Target, a glutamate synthase alpha subunit C-terminal domain-containing protein from Planctomycetia: MTEPEPPPPIAVPELRDYHQINAEIVRRLNRGETHVRLEGVERQRLLVAGLTGPWEATVELVGDAGPELAAGMDAPGIVVVCRGSSADGAGSGLKAGSLLLHGPTGTAVGYAQAGGLIVALGPVGPRAGLRMSGGELVLSTSAGPLAGEGQTGGRLYLPTTDVGPHAGWNARGGVRSTVDAALRARLRFS

Starting binder, a nanobody: EVQLVESGGGVVQPGRSLRLSCAASGFTISDYVMHWVRQAPGKGLEWIGNIFDDGSTLYNPSLKSLVTISRDDSTNTLYLQMNSLRAEDTAIYYCARVTVGKWIDIYWGKGTLVTVSS

Predicted complex (target, then binder):
Amino acid sequence: MTEPEPPPPIAVPELRDYHQINAEIVRRLNRGETHVRLEGVERQRLLVAGLTGPWEATVELVGDAGPELAAGMDAPGIVVVCRGSSADGAGSGLKAGSLLLHGPTGTAVGYAQAGGLIVALGPVGPRAGLRMSGGELVLSTSAGPLAGEGQTGGRLYLPTTDVGPHAGWNARGGVRSTVDAALRARLRFS
Amino acid sequence: EVQLVESGGGVVQPGRSLRLSCAASGFTISDYVMHWVRQAPGKGLEWIGNIFDDGSTLYNPSLKSLVTISRDDSTNTLYLQMNSLRAEDTAIYYCARVTVGKWIDIYWGKGTLVTVSS
């Protein structure tokens, strides 16, 4: 059985014009593409930020993402996959949808996260989940200092053996758990 | 049935090299992103690096010069080459498979123990 040819990737320009890149992602999603691939990602900020819509698709970044990757996304059927590293504030203000970070990420992953799912497979910097109010944040292999700082809601999953210094400092609510076998086996996004 | 079985651990002297294997069954290893992670006694999990479906790799910056991740698609096996081993490299080493579709699916192996001692 022969699979259809995938659409060509979006060649991300070095000029860091995230408005044009994000608009092209939306155009492709509106055309019904279910896998939008960005190549040549070189630390541009705000990629996929504010993406809102009813699509079901994967947006995959090849390269290293800059600050605030997928910030404020409200697209429950979208999974954003970052193959490289990401900088500070990945998933800040996430409302719906999912973010998978294969590589290391910076400070405040999931800052003010209000919904959706963030999975960080590599190391995270300090203040993961800072002021998180909803959603799920999974720190699979390590947590930096102050994980869950100021948390008011949502669910923060920590590695079973590495909680990081001052986890939950000044938190007012939410749940902080360890990663369990069910979470490690399957994570569902719809 | 999906299985990941790490092997090649054991006792090794400081300064030596060691190659770990992760034998995969129930899936084609080159279709997925594969990770290596370790856990030293009394410490948390530490990410080592990964290899993507296209063969490109990404490493923990603190380990980058000391490790190499590769795979052999004909034997469906993932490898971790470790050089210049130190006592702090004593750990249980795990491989993991990551998939993305409607689900994010993370499957961990059983681990293999490496002990670096003089």

The site centres on target strands that expose Val79, Val81, Leu100 and His102. Nearby loops supply Arg83, Leu121 and Thr141, and the C-terminal stretch adds Leu187 and Arg188. The nanobody covers this surface with its three complementarity-determining regions (CDRs) and part of its framework. Residues are numbered sequentially along each chain, without an antibody numbering scheme.

All structures and binding effects here are predictions, and none of these binders has been made or assayed. Each trial is compared with the current lead, initially the starting binder.

## Trial 1: CDR3 position 103

W103H replaces a tryptophan that rests against target Arg188. Predicted binding is essentially unchanged, and the starting binder remains the current lead. The histidine lies against target Ser190 instead, suggesting that the large indole ring is dispensable.

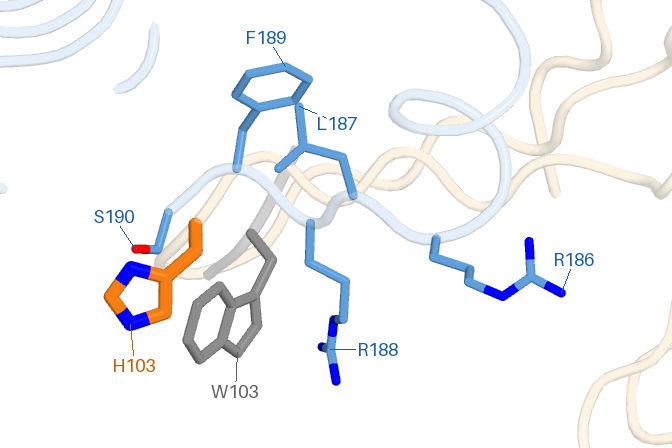
W103H beside target Arg188 and Ser190, with the old side chain in gray, the new one in orange and target residues in blue. In every panel, a dashed line is a polar contact in that particular model; some don't hold up in repeat predictions, and the text doesn't count them.

## Trial 2: Both sides of CDR3

T99A/I106V shortens Thr99, which has no stable target contact, and Ile106, which touches target Leu121 and Leu187. The pair is expected to help and is carried forward. Val106 only grazes the target, but neighbouring binder Asp105 gains a salt bridge to target Arg186. Smaller side chains may let the loop settle differently, though neither replacement can be credited alone.

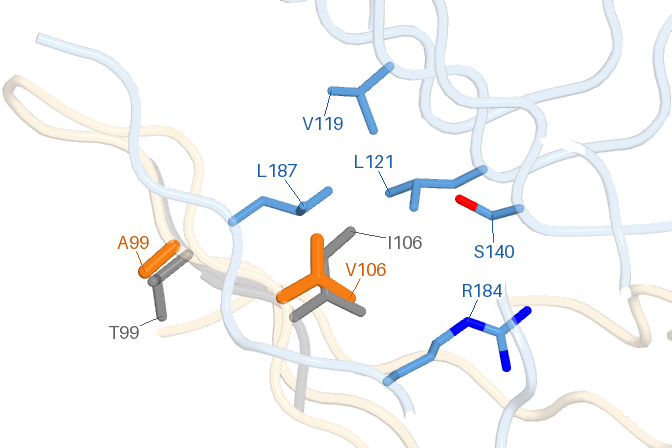
T99A/I106V with target Val119, Leu121 and Leu187.

## Trial 3: Across CDR2

N50W/D53T/S56M alters Asn50, which brushes target His102, along with Asp53 and Ser56, which hold target Arg83 by a salt bridge and a hydrogen bond, respectively. This combination is expected to hurt badly and is dropped. The variant cannot be placed reliably on the target. Crowding by tryptophan and the loss of polar partners for the arginine are both plausible causes.

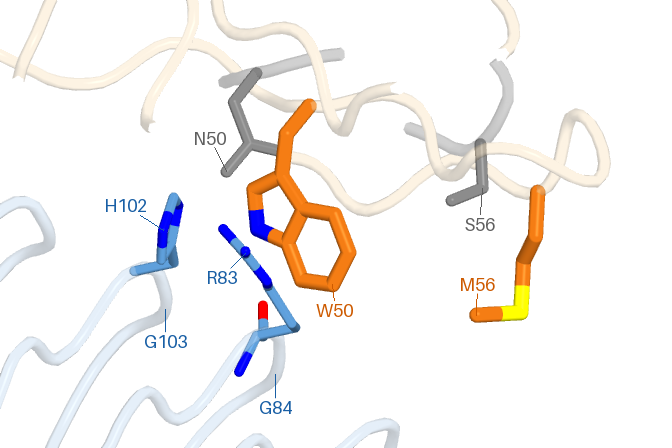
N50W and S56M near target Arg83 and His102.

## Trial 4: CDR3 position 105

D105G removes the carboxylate that pairs with target Arg186 and Arg188. The replacement is expected to hurt, so the aspartate stays. Glycine makes only slight contact with target Leu187, while binder Tyr107 comes to rest on target Arg186. That new contact apparently cannot make up for the lost charge pairing.

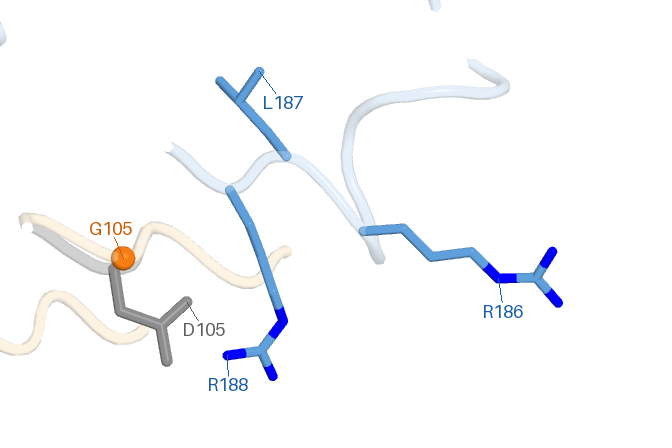
D105G alongside target Arg186, Leu187 and Arg188.

## Trial 5: Positions 54 and 104

D54E/I104Y lengthens Asp54, a salt-bridge partner of target Arg83, and replaces Ile104, which sits on target Val79, Leu100 and Val119. Together they are expected to hurt severely, and the current lead stands.

Glu54 keeps the salt bridge. Tyr104, however, lies against target Leu187 and Phe189, forming a backbone hydrogen bond with the latter. Binder Val100 loses target Val79 and Val81, and binder Asp105 loses target Arg186. The tyrosine probably fits the strand surface poorly and displaces CDR3, although its effect is not isolated.

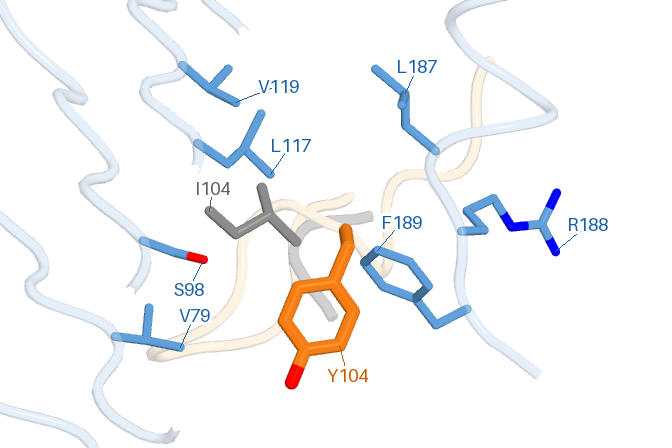
I104Y with target Val79, Val119, Leu187 and Phe189.

## Trial 6: Positions 28, 99 and 103

In T28I/A99S/W103T, only Trp103 starts with lasting contacts, against target Arg188 and Phe189. The set is expected to help, and the variant becomes the current lead. Ile28 and Ser99 make no steady contact, while Thr103 skims target Val79, Ser98 and Leu117. These contacts do not explain the gain.

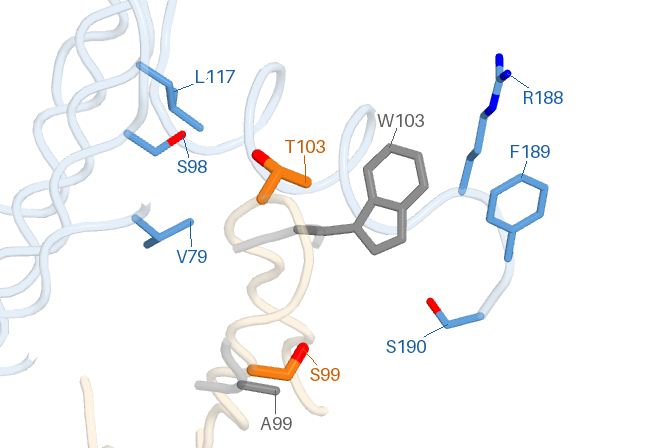
W103T and A99S with target Val79, Ser98, Leu117, Arg188 and Phe189.

## Trial 7: Positions 56 and 100

S56D/V100I changes Ser56, hydrogen-bonded to target Arg83, and Val100, which covers target Val79 and Val81. Because the pair is expected to hurt, neither is kept. Asp56 forms a salt bridge with the same arginine, and Ile100 additionally reaches target Leu100. Added contacts can carry hidden costs, here perhaps crowding or repulsion within an already acidic CDR2.

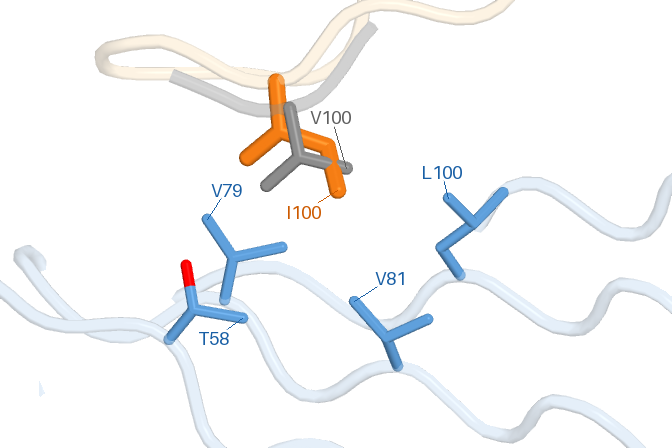
V100I near target Val79, Val81 and Leu100.

## Trial 8: Positions 35, 98 and 104

H35F/V98T/I104T acts at the centre of the interface. Binder His35 hydrogen-bonds to target His102 and, like binder Val98, touches both that ring and target Leu121. Ile104 lies on the hydrophobic patch around target Leu100. The replacements are expected to hurt greatly and are set aside.

No dependable binding arrangement emerges. Phenylalanine cannot supply the histidine's hydrogen bond, and the threonines bring hydroxyls to a largely nonpolar surface, so any of them could contribute.

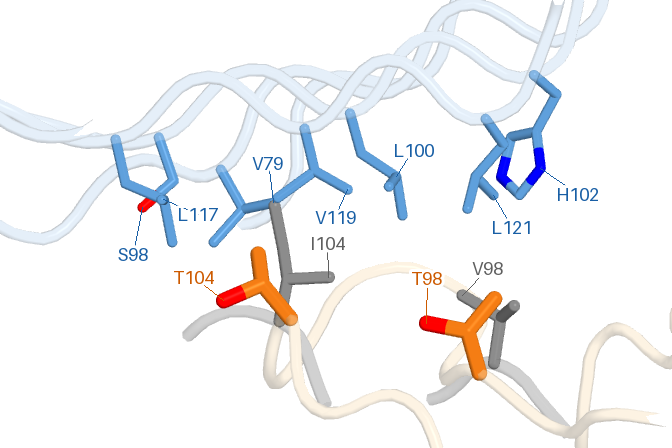
V98T and I104T with target Val79, Leu100, His102 and Leu121.

## Trial 9: Positions 52, 103 and 104

F52W/T103N/I104W replaces Phe52, which leans on target Arg83 and His102, plus Thr103 at the edge of the hydrophobic patch and Ile104 within it. This is expected to hurt a great deal, leaving the current lead in place. The modelled complex is too uncertain for its contacts to be read. The tryptophans may be too bulky for the available space.

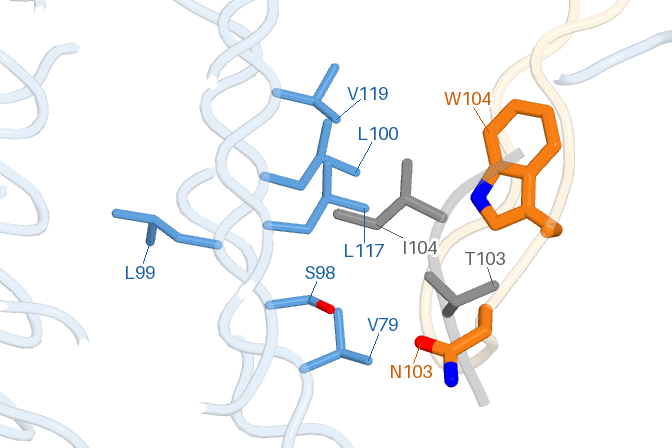
T103N and I104W, laid onto the earlier design's pose, near target Val79, Leu100 and Val119.

## Trial 10: CDR2 position 56

S56W exchanges the serine that hydrogen-bonds to target Arg83 for a large aromatic residue. It is expected to hurt, and serine is retained. Trp56 hardly reaches the arginine, although binder Val106 gains contact with target Leu187. Taken with the methionine and aspartate variants, this suggests that a small, neutral, polar side chain suits the position.

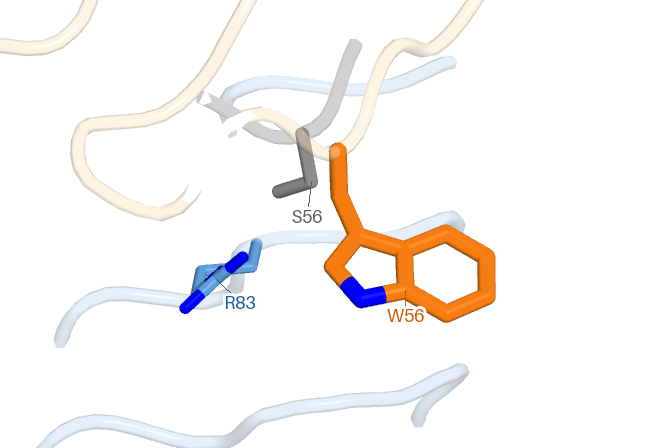
S56W beside target Arg83.

## Trial 11: Positions 35 and 52

H35F/F52D changes two rings that meet target His102. Binder His35 also touches target Leu121, and Phe52 touches target Arg83. Expected to hurt substantially, the pair is discarded.

Phe35 keeps the leucine contact and Asp52 makes a salt bridge with the arginine, but neither holds target His102. Binder Val98 also loses that histidine, and binder Ser56 loses its hydrogen bond. An extra charge pair seems a poor exchange for this network.

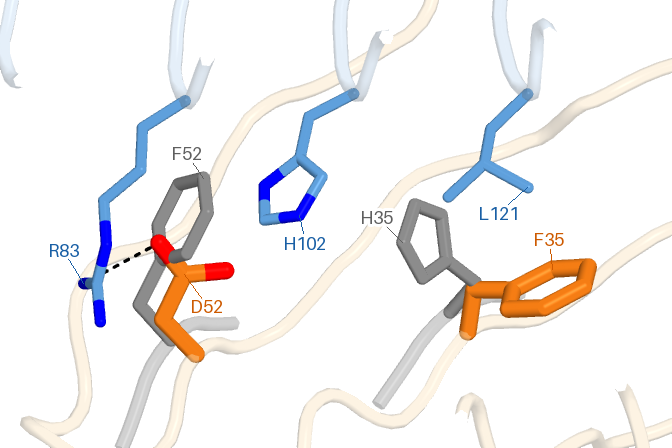
H35F/F52D with target Arg83, His102 and Leu121.

## Trial 12: Positions 33 and 50

V33L/N50R enlarges Val33, which rests on target His102, and Asn50, which only just reaches it. These replacements are expected to hurt heavily, so the current lead is unchanged. There is no trustworthy model of the bound variant, but limited room around the histidine is a reasonable explanation.

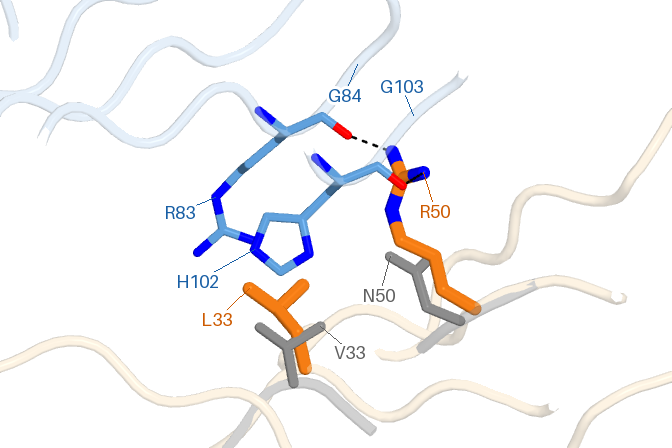
V33L/N50R near target Arg83, Gly84 and His102.

## Trial 13: Positions 50, 101 and 106

N50L/G101F/V106I alters residues that touch the target lightly: Asn50 at target His102, Gly101 at target Val79, and Val106 at target Leu121 and Leu187. The combination is expected to hurt sharply and is not kept.

Leu50 presses on the histidine, and Ile106 forms a backbone hydrogen bond with target Leu187. Phe101 finds no steady partner, and binder Val98 loses target Leu100. A shift in CDR3 may outweigh the new contacts.

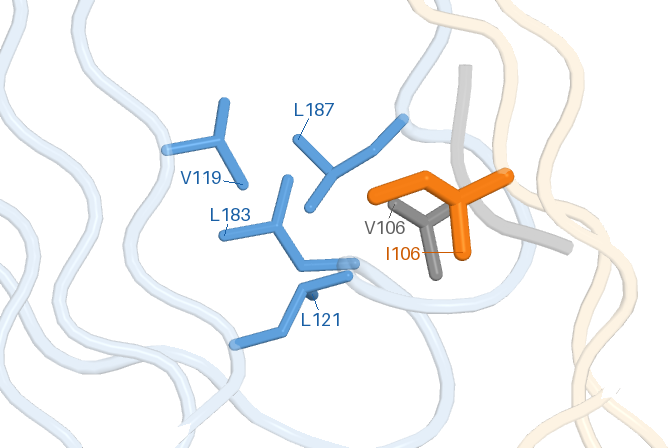
V106I with target Leu121, Leu183 and Leu187.

## Trial 14: CDR1 position 33

V33A trims the valine lying against target His102. This replacement is expected to help and joins the current lead. Alanine keeps only a glancing contact with the histidine. Removing bulk may let the ring sit more comfortably among its other partners, which also fits the poor showing of the variant containing Leu33.

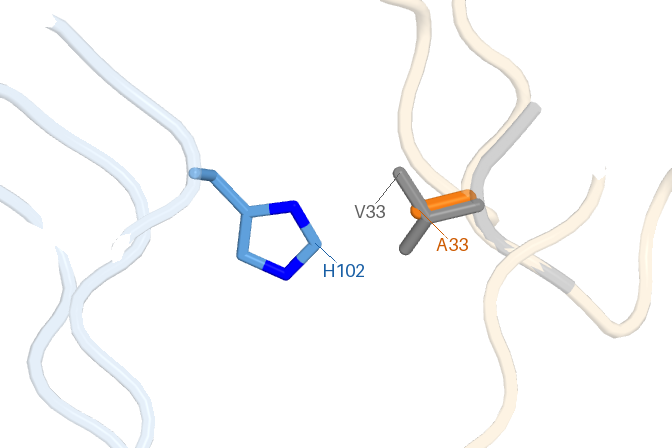
V33A beside target His102.

## Trial 15: CDR3 position 101

G101M adds a side chain where glycine brushes target Thr58 and Val79. The addition is expected to hurt, and glycine stays. Methionine, like phenylalanine before it, makes no lasting target contact. Glycine may permit a backbone turn or close approach that larger residues hinder.

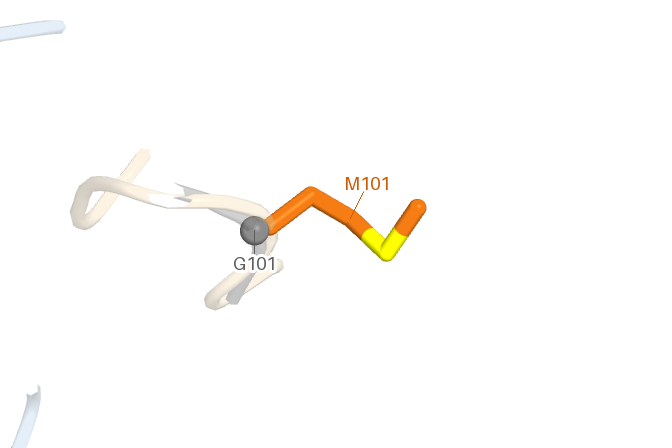
G101M, with no target residue near enough to be drawn.

## The resulting design and its interface

The best design in the series comes from trial 14. It carries T28I/V33A/T99S/W103T/I106V, has a confidently modelled interface, and is predicted to bind far better than the starting binder.

Final sequence: EVQLVESGGGVVQPGRSLRLSCAASGFIISDYAMHWVRQAPGKGLEWIGNIFDDGSTLYNPSLKSLVTISRDDSTNTLYLQMNSLRAEDTAIYYCARVSVGKTIDVYWGKGTLVTVSS

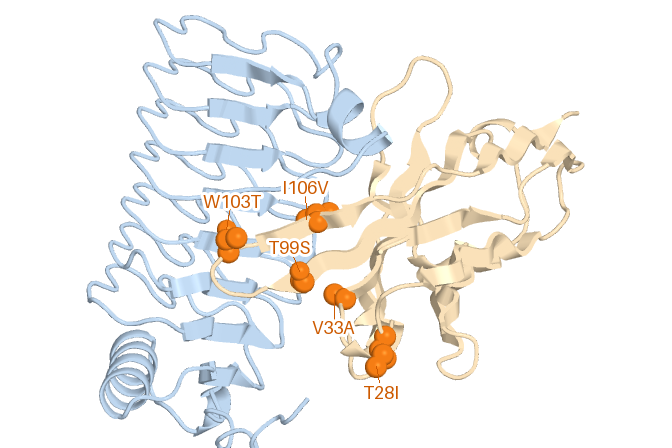
The whole final complex, with the target in pale blue, the binder in pale orange and side chains that differ from the start as orange spheres.

The predictions favor a binder that surrounds target His102 without crowding it. Binder His35 supplies a hydrogen bond, Phe52 an aromatic face and Val98 a compact nonpolar contact, while position 33 does best with the small alanine. On the target's hydrophobic strands, the favored binder residues are the modestly sized, aliphatic Val100 and Ile104. Framework Val37, Leu45, Trp47 and Trp108, along with CDR2 Leu58, extend the nonpolar contact, though no trial varies them.

Around this core, the predictions favor polar partners for the target's arginines. Binder Asp54 pairs with target Arg37 and Arg83, binder Ser56 hydrogen-bonds to the latter, and binder Asp105 pairs with target Arg188.

The clearest things to avoid in the binder are losing the charge at 105 and adding bulk at 56 or 101. Larger residues at 50, phenylalanine at 35, and aromatic or polar residues at 104 also look unfavorable, although that evidence comes only from combined replacements. Throughout, predicted binding favors side chains that fit the existing interface over those that merely add contacts.